Biochemist: The target is CutA1, a divalent ion tolerance protein from the Microgenomates group.

Its sequence is: MVYYLSMDEVSMKPVFINIPCPTKEEAIKLCTGLLEQELCVTTKIYEHVRLMWLEEKKITGDDVVIMTLKTTDINIPKIHRYMAEHHSWGNPCVEVGGIPVSRSSPSSLICVDLV

The starting antibody Fv is: VH: EVQLQQSGAELVKPGASVKLSCTASGFTIDLNLIHWVKQRPEQGLEWIGRINSGTDNIKYDPKFQGKATITADTSSNTAYLQLSSLTSEDTAVYYCARIPPDGYWGQGTTLTVSS VL: DIVLTQSQKFMSTSVGDRVSVTCKASQNVNFLLAWYQQKPGQSPKALIYSASIRESGVPDRFTGSGSGTDFTLTISNVQSEDLAEYFCQQHSELPYTFGGGTKLEIK

This is the structural model for those sequences.
């Protein structure tokens, strides 16, 4: 029998948040700030990411840096506000993905061995 | 545009208490931790503590527990440092600060404790 | 508590010179070290964080280097406005701690 955590049982849920940045330097600055402001527990920075989309029948794109945060869902509104204050684009795309809770304690961010 | 405006100089008697203020503009204190630092010429810079007013989480250097009380009012975007049972050792300049990235220090408040 | 030692309390230099201010931590702080400048009568100004990253608006002549326990702030092409006291600060663990400072004088 597999037990699933209900919405009623969990006070906070771990999430991944992906945010594009124009440069590695900005991504490092934003990640450092988020950690210092205690808005996330780990960050990763992916460089050399080709973002691509269709625009009026033409494939277009941009080269970006992606910052990935591990945090909890209670911080999502604060992270939106932090990006509005500090991200050079003012209102970047903020992509939120859930992390399934493993059989270990949900109070730890399971993929992160936090001190 | 970023500012931390601190309250004016204080001259107080030993044994009294004082409450210093620090008002932020250009950023919000519920997203940006406010730190307090004591400076004396012979002892240099000493970190007192910081407040996360977004979570109401406060941390002190153990040396200042019982001496310092840090509070905040998010509606006025103002942090406070209260110092109790004042002695000549409390004579100093007190700064509020946001630490890097985008670090900024208030202008400082001079506290003189004179018998 | 992590103790930060700035062994040089005073340094004297001339405009155009290169100077290095050192900071040694009592234990590993990885790269989590900041540098501050405090000019006479002013509040501290952040220069460097994470050992080597300049704050916005800080001139390129200020560079930070090091990791672990040994850190250096290098000022190339010293200018007269660089007359200040320079402090290191670790931001690795609470309580945050500061170095004792290095006063730079310009001849």
């Amino acid at each position: 029998m597999v037990y699933y955590l209900s919405m009623d049982e969990v006070s906070m849920k771990p999430v991944f948040i992906n945010i594009p940045c124009p440069t590695k330097e900005e991504a490092i600055k934003l990640c450092t700030g988020l950690l210092e402001q205690e808005l996330c527990v780990t960050t990763k920075i992916y460089e050399h990411v080709r973002l691509m989309w269709l625009e009026e029948k033409k494939i277009t794109g941009d080269d970006v840096v992606i910052m990935t945060l591990k945090t909890t869902d209670i911080n999502i509104p604060k992270i939106h506000r932090y990006m509005a204050e500090h991200h050079s684009w003012g209102n970047p795309c903020v992509e939120v993905g859930g992390i399934p809770v493993s059989r270990s304690s949900p109070s730890s961010l399971i993929c992160v061995d936090l001190v | 545009e970023v500012q931390l405006q601190q309250s004016g100089a204080e001259l107080v008697k030993p044994g009294a208490s004082v409450k210093l203020s620090c008002t932020a503009s250009g950023f919000t204190i519920d997203l940006n931790l406010i730190h307090w630092v004591k400076q004396r010429p012979e002892q240099g810079l000493e970190w007192i503590g910081r407040i996360n007013s977004g979570t109401d989480n406060i941390k002190y250097d153990p040396k200042f527990q019982g001496k310092a009380t840090i509070t905040a009012d998010t509606s006025s975007n103002t942090a406070y440092l209260q110092l109790s049972s004042l002695t000549s050792e409390d004579t100093a300049v007190y700064y509020c600060a946001r630490i890097p990235p985008d670090g900024y220090w208030g202008q400082g408040t001079t506290l003189t404790v004179s018998s | 508590d992590i103790v930060l030692t700035q062994s040089q309390k005073f340094m004297s230099t001339s405009v155009g010179d290169r100077v290095s201010v050192t900071c040694k931590a009592s234990q590993n702080v990885n790269f989590l070290l900041a540098w501050y400048q405090q000019k006479p009568g002013q509040s501290p100004k952040a220069l460097i964080y994470s050992a080597s990253i300049r704050e916005s608006g800080v001139p390129d002549r200020f560079t930070g280097s090091g990791s672990g326990t040994d850190f250096t702030l290098t000022i190339s092409n010293v200018q007269s406005e660089d007359l200040a006291e320079y402090f290191c600060q670790q931001h690795s663990e609470l309580p945050y701690t500061f170095g004792g400072g290095t006063k730079l004088e310009i001849k």

What does the site look like?

Structural biologist: It is mostly helical, spanning Glu25 to Gln37 and Lys78 to His86, with Glu38 and Leu39 in a loop. Many of its side chains are charged. I label antibody residues HC or LC for heavy or light chain, so unlabelled residues are the target's, and numbering is sequential along each chain. All structures and binding effects here are computer predictions, not laboratory measurements.

Biochemist: Each mutant is compared with the best design so far, the baseline. What does LC Tyr49→Phe do?

Structural biologist: The modelled interface improves, and this becomes the baseline. Without its hydroxyl, this framework ring shifts its packing from Thr32 to Lys29, perhaps suiting the lysine's hydrocarbon stem. Elsewhere, HC Leu31 gains contact with Tyr82, although HC Arg50 loses its salt bridge to Glu38.

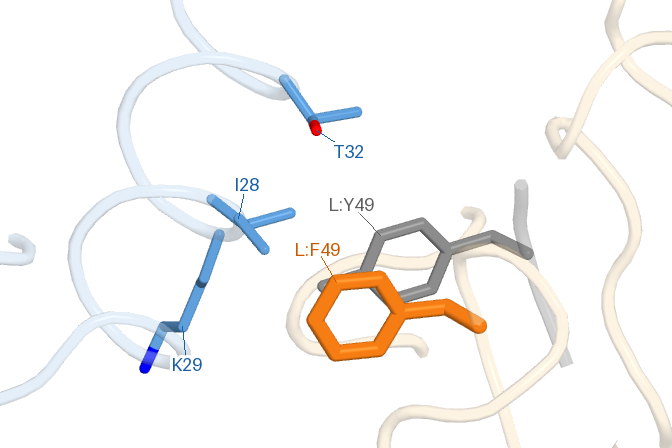
LC Tyr49→Phe near Ile28, Lys29 and Thr32, with the old side chain gray, the new one orange and target residues blue. These views use one predicted model apiece and draw its polar contacts as dashes; the text follows the consensus of the predictions, so the two can differ.

Biochemist: What about HC Leu31→Phe + HC Pro101→Gln?

Structural biologist: The modelled interface deteriorates. In CDR-H1, leucine rests against Lys78, Arg81 and Tyr82, whereas phenylalanine misses Tyr82. In CDR-H3, glutamine replaces proline's packing against Lys29 and Thr32 with glancing contacts. Backbone hydrogen bonds from neighbouring CDR-H1 residues to Gln37 also disappear, though HC Phe31 makes its own.

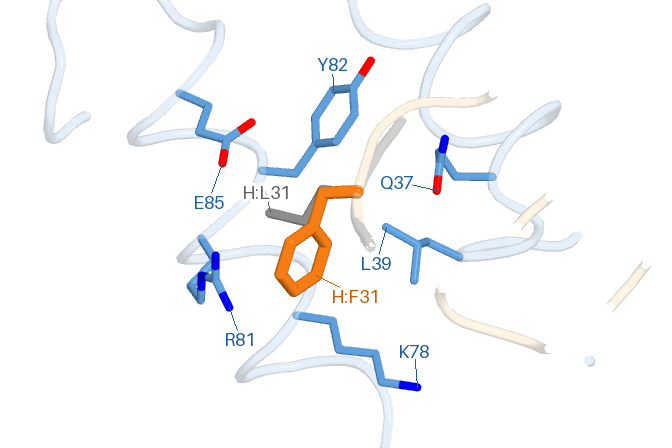
HC Leu31→Phe with target Lys78, Arg81 and Tyr82.

Biochemist: And HC Leu31→Tyr + HC Arg98→His + HC Asp102→Leu?

Structural biologist: The modelled interface deteriorates sharply. The antibody cannot be placed reliably, so the new contacts are unknown. In the baseline, HC Arg98 only grazes His86, but HC Asp102 forms a salt bridge with Lys29, which leucine cannot do. Tyrosine may also crowd the spot beside Arg81 and Tyr82.

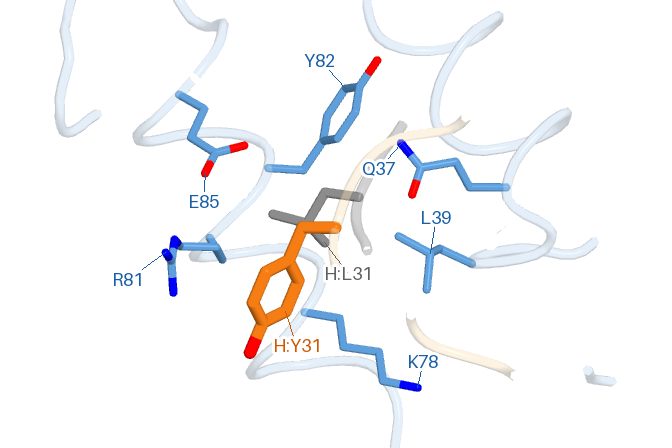
HC Leu31→Tyr with target Lys78, Arg81 and Tyr82.

Biochemist: How does HC Leu31→Trp fare?

Structural biologist: This mutation alone makes the modelled interface deteriorate severely, leaving no dependable binding arrangement. I infer that the bulky, rigid indole cannot fit where leucine lies against Lys78, Arg81 and Tyr82. That agrees with both earlier aromatic replacements here.

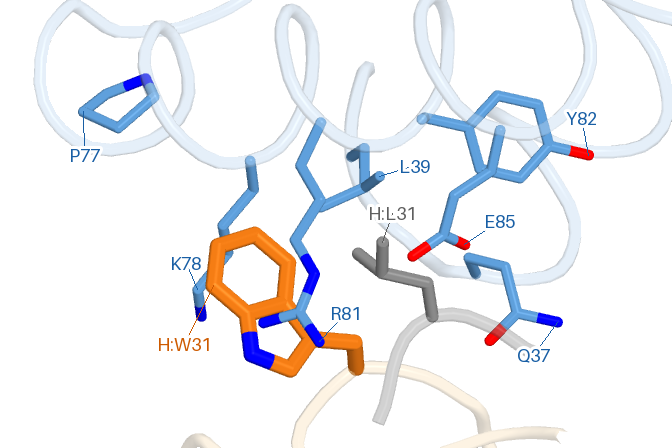
HC Leu31→Trp among target Gln37, Lys78, Arg81 and Tyr82.

Biochemist: What happens with HC Leu33→His + HC Thr55→His?

Structural biologist: The modelled interface deteriorates. HC His33 trades leucine's packing against Glu36 for a hydrogen bond to its backbone. In CDR-H2, HC His55 gives up threonine's hydrogen bond to Glu38 and hardly reaches the target. HC Arg50 regains Glu38, but CDR-H1 loses its Tyr82 packing and some backbone bonding to Gln37.

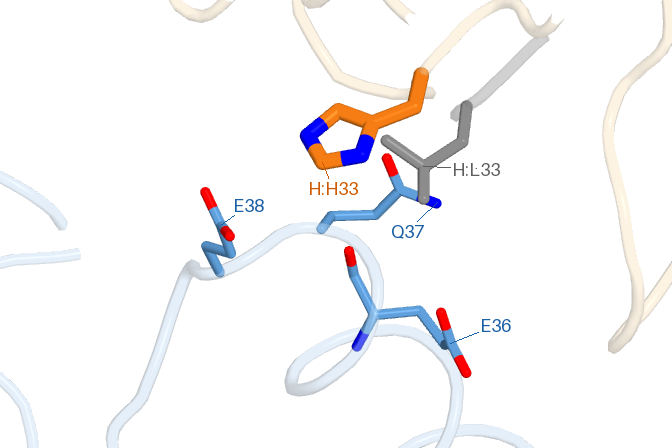
HC Leu33→His beside target Glu36, Gln37 and Glu38.

Biochemist: And HC Thr28→Arg?

Structural biologist: Here too the modelled interface deteriorates. This CDR-H1 threonine hydrogen-bonds to Glu85 through both side chain and backbone. Arginine keeps only the backbone bond and brings positive charge close to Arg81, whose salt bridge with HC Asp30 disappears. Repulsion is a plausible cause.

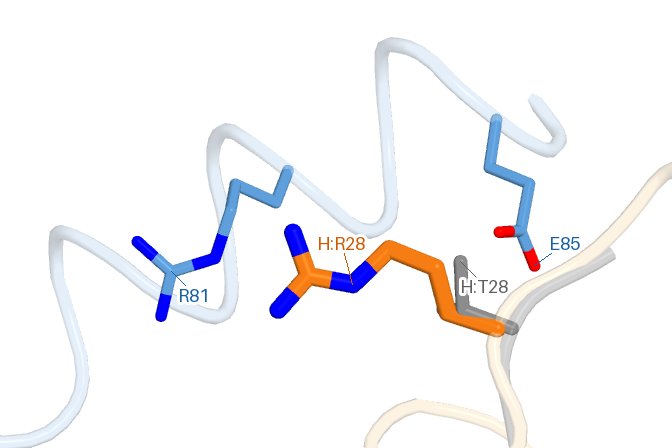
HC Thr28→Arg with target Arg81 and Glu85.

Biochemist: What comes of HC Asp30→Leu + LC Ile53→Glu?

Structural biologist: The modelled interface deteriorates greatly, and no trustworthy complex emerges. Leucine removes the charge that pairs with Arg81. In CDR-L2, glutamate puts an acid where isoleucine lies against Glu25 and Ile28, a like charge and a hydrophobic side chain. Either mutation could be responsible.

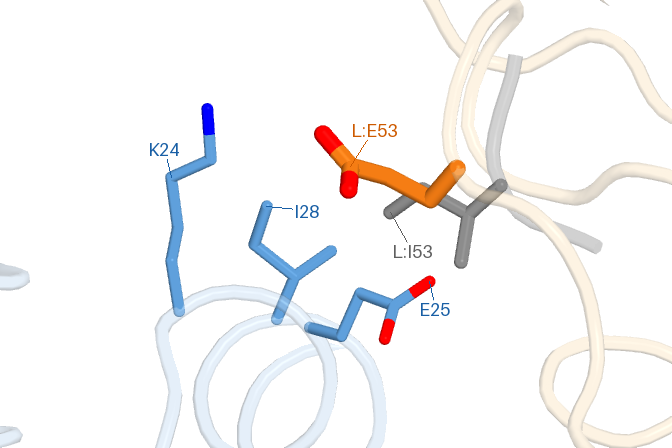
LC Ile53→Glu near target Lys24, Glu25 and Ile28.

Biochemist: How about HC Asn32→Thr + HC Asp102→Asn?

Structural biologist: The modelled interface deteriorates steeply, with the antibody's placement uncertain. HC Asn32 normally hydrogen-bonds to Glu85 and His86, which the shorter threonine may not reach. HC Asn102 keeps aspartate's shape but lacks the charge for a salt bridge with Lys29.

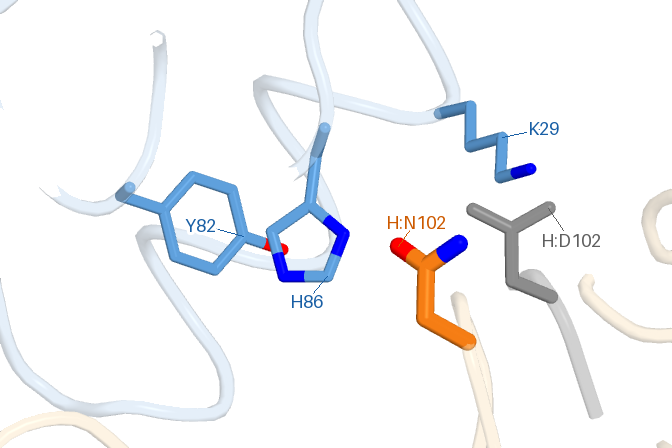
HC Asp102→Asn with target Lys29, Tyr82 and His86.

Biochemist: And HC Asn32→Leu + HC Gly54→Asp?

Structural biologist: With this pair the modelled interface deteriorates. In CDR-H2, aspartate replaces glycine's backbone bond to Lys78 with a salt bridge. Leucine, however, exchanges asparagine's hydrogen bonds for packing against Gln37 and Tyr82, and HC Thr28 loses its bonds to Glu85. Those losses probably outweigh the new charge pair.

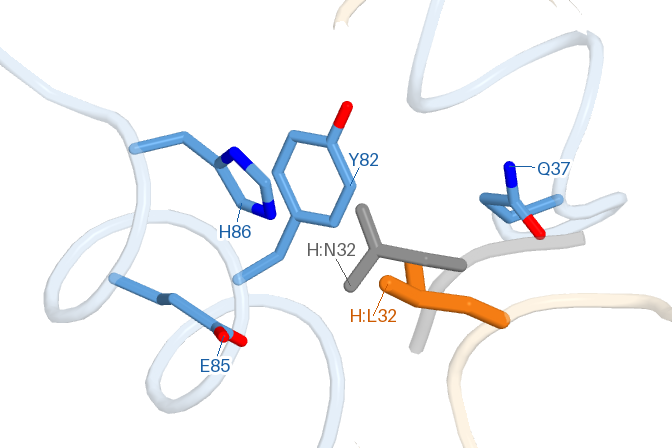
HC Asn32→Leu among target Gln37, Tyr82, Glu85 and His86.

Biochemist: What does HC Gly54→Leu + HC Pro100→Phe do?

Structural biologist: The modelled interface improves, and both mutations join the baseline. In CDR-H3, proline only brushes Glu36, while phenylalanine lies against Thr32 and Glu36. Leucine packs against Lys78 in place of glycine's backbone bond. Covering more surface may compensate for the lost bond between HC Thr55 and Glu38, though neither mutation can be credited alone.

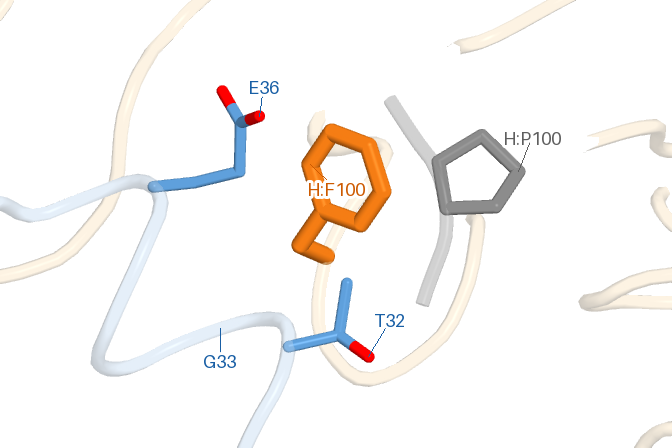
HC Pro100→Phe beside target Thr32, Gly33 and Glu36.

Biochemist: What about HC Leu31→Ile + HC Ile99→Tyr + LC Asn30→Asp?

Structural biologist: Again the modelled interface improves, so all three carry forward. Isoleucine keeps leucine's contacts with Arg81 and Tyr82 and adds Glu85, suggesting that its branching suits this helix. HC Thr28 also gains a hydrogen bond to Arg81. The other two positions, in CDR-H3 and CDR-L1, have no persistent target contact before or after, so their contribution is unclear.

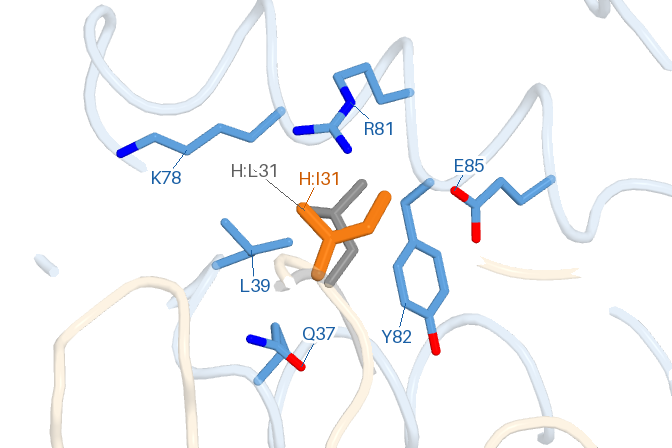
HC Leu31→Ile with target Arg81, Tyr82 and Glu85.

Biochemist: And HC Leu54→Asp + HC Phe100→His?

Structural biologist: The modelled interface holds about level, and the baseline stays. Aspartate gives up leucine's contact with Leu39 but forms a salt bridge with Lys78. Histidine covers Thr32, Gly33 and Glu36 as phenylalanine does, so either flat ring may serve, although opposing effects could be cancelling.

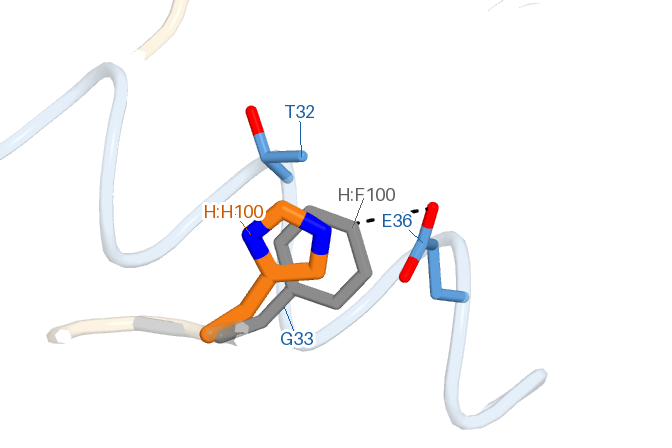
HC Phe100→His beside target Thr32, Gly33 and Glu36.

Biochemist: How does HC Ile31→Leu + HC Asn57→Arg + LC Phe49→Tyr fare?

Structural biologist: The modelled interface deteriorates. Arginine reaches from CDR-H2 to form a salt bridge with Glu38, where asparagine has no lasting contact. But the reversions shed packing: HC Leu31 loses Glu85 and LC Tyr49 loses Thr32. The salt bridge from LC Glu55 to Lys29 goes too.

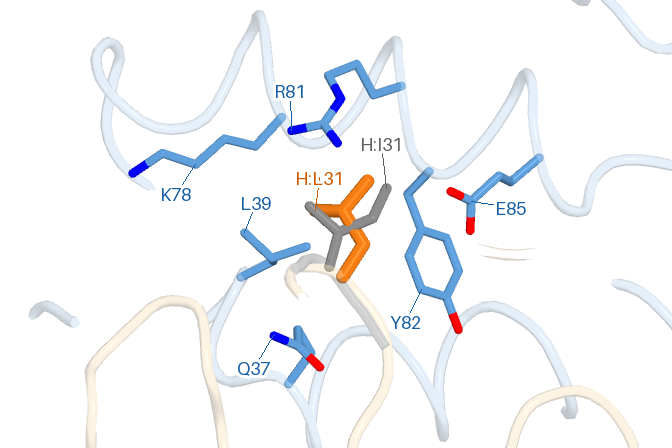
HC Ile31→Leu with target Arg81, Tyr82 and Glu85.

Biochemist: What happens with HC Phe27→Tyr + HC Asn32→Gln?

Structural biologist: The modelled interface deteriorates markedly. Either ring at HC position 27 merely skims the target. Glutamine, a methylene longer than asparagine, keeps the hydrogen bond to His86 but loses those to Glu85 and Gln37, while HC Ile31 leaves Tyr82. Length may matter here as much as polarity.

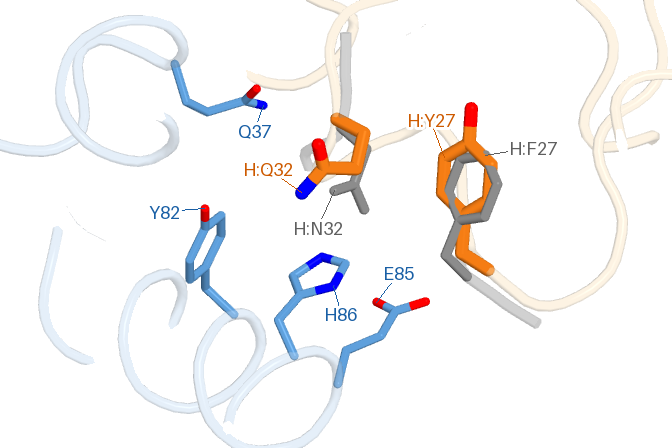
HC Phe27→Tyr + HC Asn32→Gln with target Gln37, Tyr82, Glu85 and His86.

Biochemist: And HC Leu33→Ser + HC Leu54→Asp?

Structural biologist: The modelled interface improves, making this mutant the baseline. Serine replaces leucine's packing against Glu36 and Gln37 with a side-chain hydrogen bond to Gln37, keeping the backbone bond. Aspartate pairs with Lys78, and HC Arg50 gains a salt bridge to Glu36. Earlier mutants containing HC Asp54 bring no gain, so serine or the combination may be what helps.

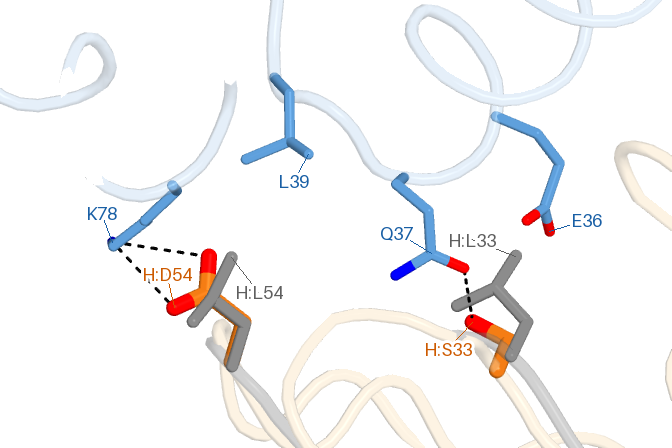
HC Leu33→Ser + HC Leu54→Asp with target Glu36, Gln37, Leu39 and Lys78.

Biochemist: What comes of HC Ile31→Gln + LC Glu55→Tyr?

Structural biologist: The modelled interface deteriorates. Glutamine retains packing against Arg81 and Tyr82 and adds hydrogen bonds, including to Glu85. In CDR-L2, however, tyrosine forfeits the salt bridge to Lys29, and HC Arg50 loses its bridge to Glu36. The added hydrogen bonds apparently do not repay the lost charge pairs.

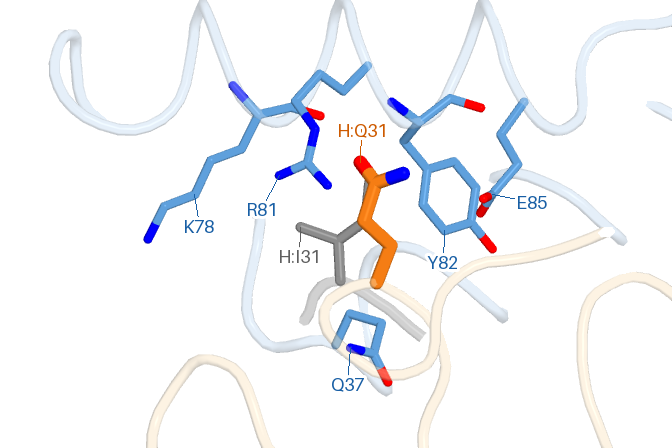
HC Ile31→Gln among target Gln37, Arg81, Tyr82 and Glu85.

Biochemist: How about HC Arg50→Asn + HC Pro101→Gln?

Structural biologist: The modelled interface deteriorates substantially. The short, neutral asparagine cannot maintain the salt bridge to Glu36. Glutamine hydrogen-bonds to Tyr82 and the Lys29 backbone, but loses proline's packing against Lys29 and Leu30. Removing proline may also loosen CDR-H3, which would fit the earlier mutant carrying this glutamine.

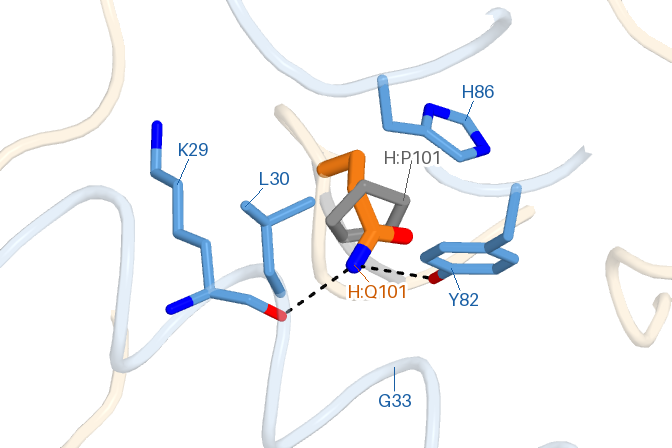
HC Pro101→Gln with target Lys29, Leu30, Tyr82 and His86.

Biochemist: And HC Thr55→Trp + LC Ser50→Ile?

Structural biologist: The modelled interface deteriorates. In CDR-L2, isoleucine settles against Ile28 and Thr32, where serine scarcely reaches Ile28. Tryptophan, though, loses threonine's hydrogen bond to Glu38 and finds no stable partner, and HC Pro101 slips off Leu30. These losses may mask any benefit from isoleucine.

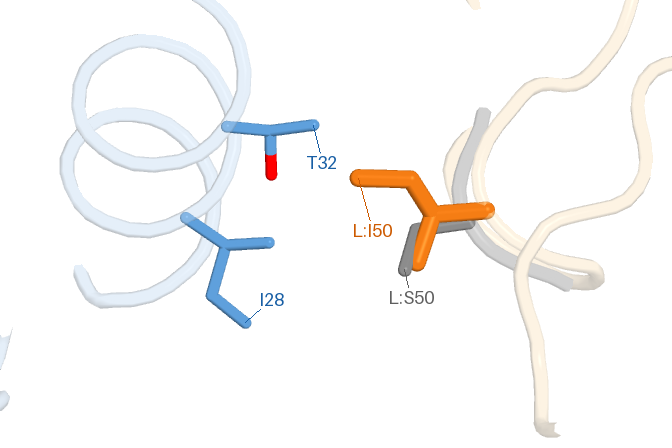
LC Ser50→Ile beside target Ile28 and Thr32.

Biochemist: Which design is best overall?

Structural biologist: The one carrying HC Leu31→Ile + HC Leu33→Ser + HC Gly54→Asp + HC Ile99→Tyr + HC Pro100→Phe + LC Asn30→Asp + LC Tyr49→Phe. Its modelled interface improves greatly over the start and is predicted with confidence.

Its sequence is: VH: EVQLQQSGAELVKPGASVKLSCTASGFTIDINSIHWVKQRPEQGLEWIGRINSDTDNIKYDPKFQGKATITADTSSNTAYLQLSSLTSEDTAVYYCARYFPDGYWGQGTTLTVSS VL: DIVLTQSQKFMSTSVGDRVSVTCKASQNVDFLLAWYQQKPGQSPKALIFSASIRESGVPDRFTGSGSGTDFTLTISNVQSEDLAEYFCQQHSELPYTFGGGTKLEIK

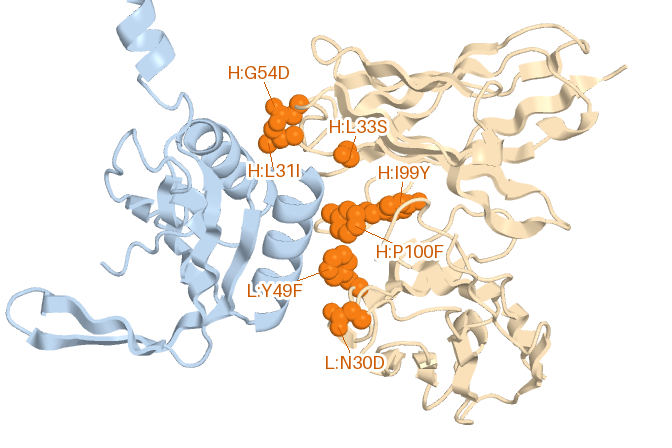
The whole final complex, with the target pale blue, the binder pale orange and side chains that differ from the start as orange spheres.

Biochemist: So what does this target want from a binder?

Structural biologist: The predictions favor complementary charges: HC Asp30 facing Arg81, HC Asp54 facing Lys78, HC Asp102 and LC Glu55 facing Lys29, and HC Arg50 facing Glu36. They also favor small polar side chains for hydrogen bonding, with HC Thr28 and HC Asn32 at Glu85, HC Ser33 at Gln37 and HC Thr55 at Glu38.

For packing, they prefer a compact aliphatic residue at HC position 31, a flat ring at HC position 100, and proline after it. LC Phe49 and LC Ile53 add nonpolar cover around Lys29.

They disfavor aromatic bulk at HC position 31, positive charge at HC position 28, replacing HC Asn32 or HC Pro101, and removing the acids that meet Lys29 and Arg81. Only the gain from LC Phe49 and the penalties from HC Trp31 and HC Arg28 rest on single mutations; the other preferences are inferred from combined mutants and their contacts.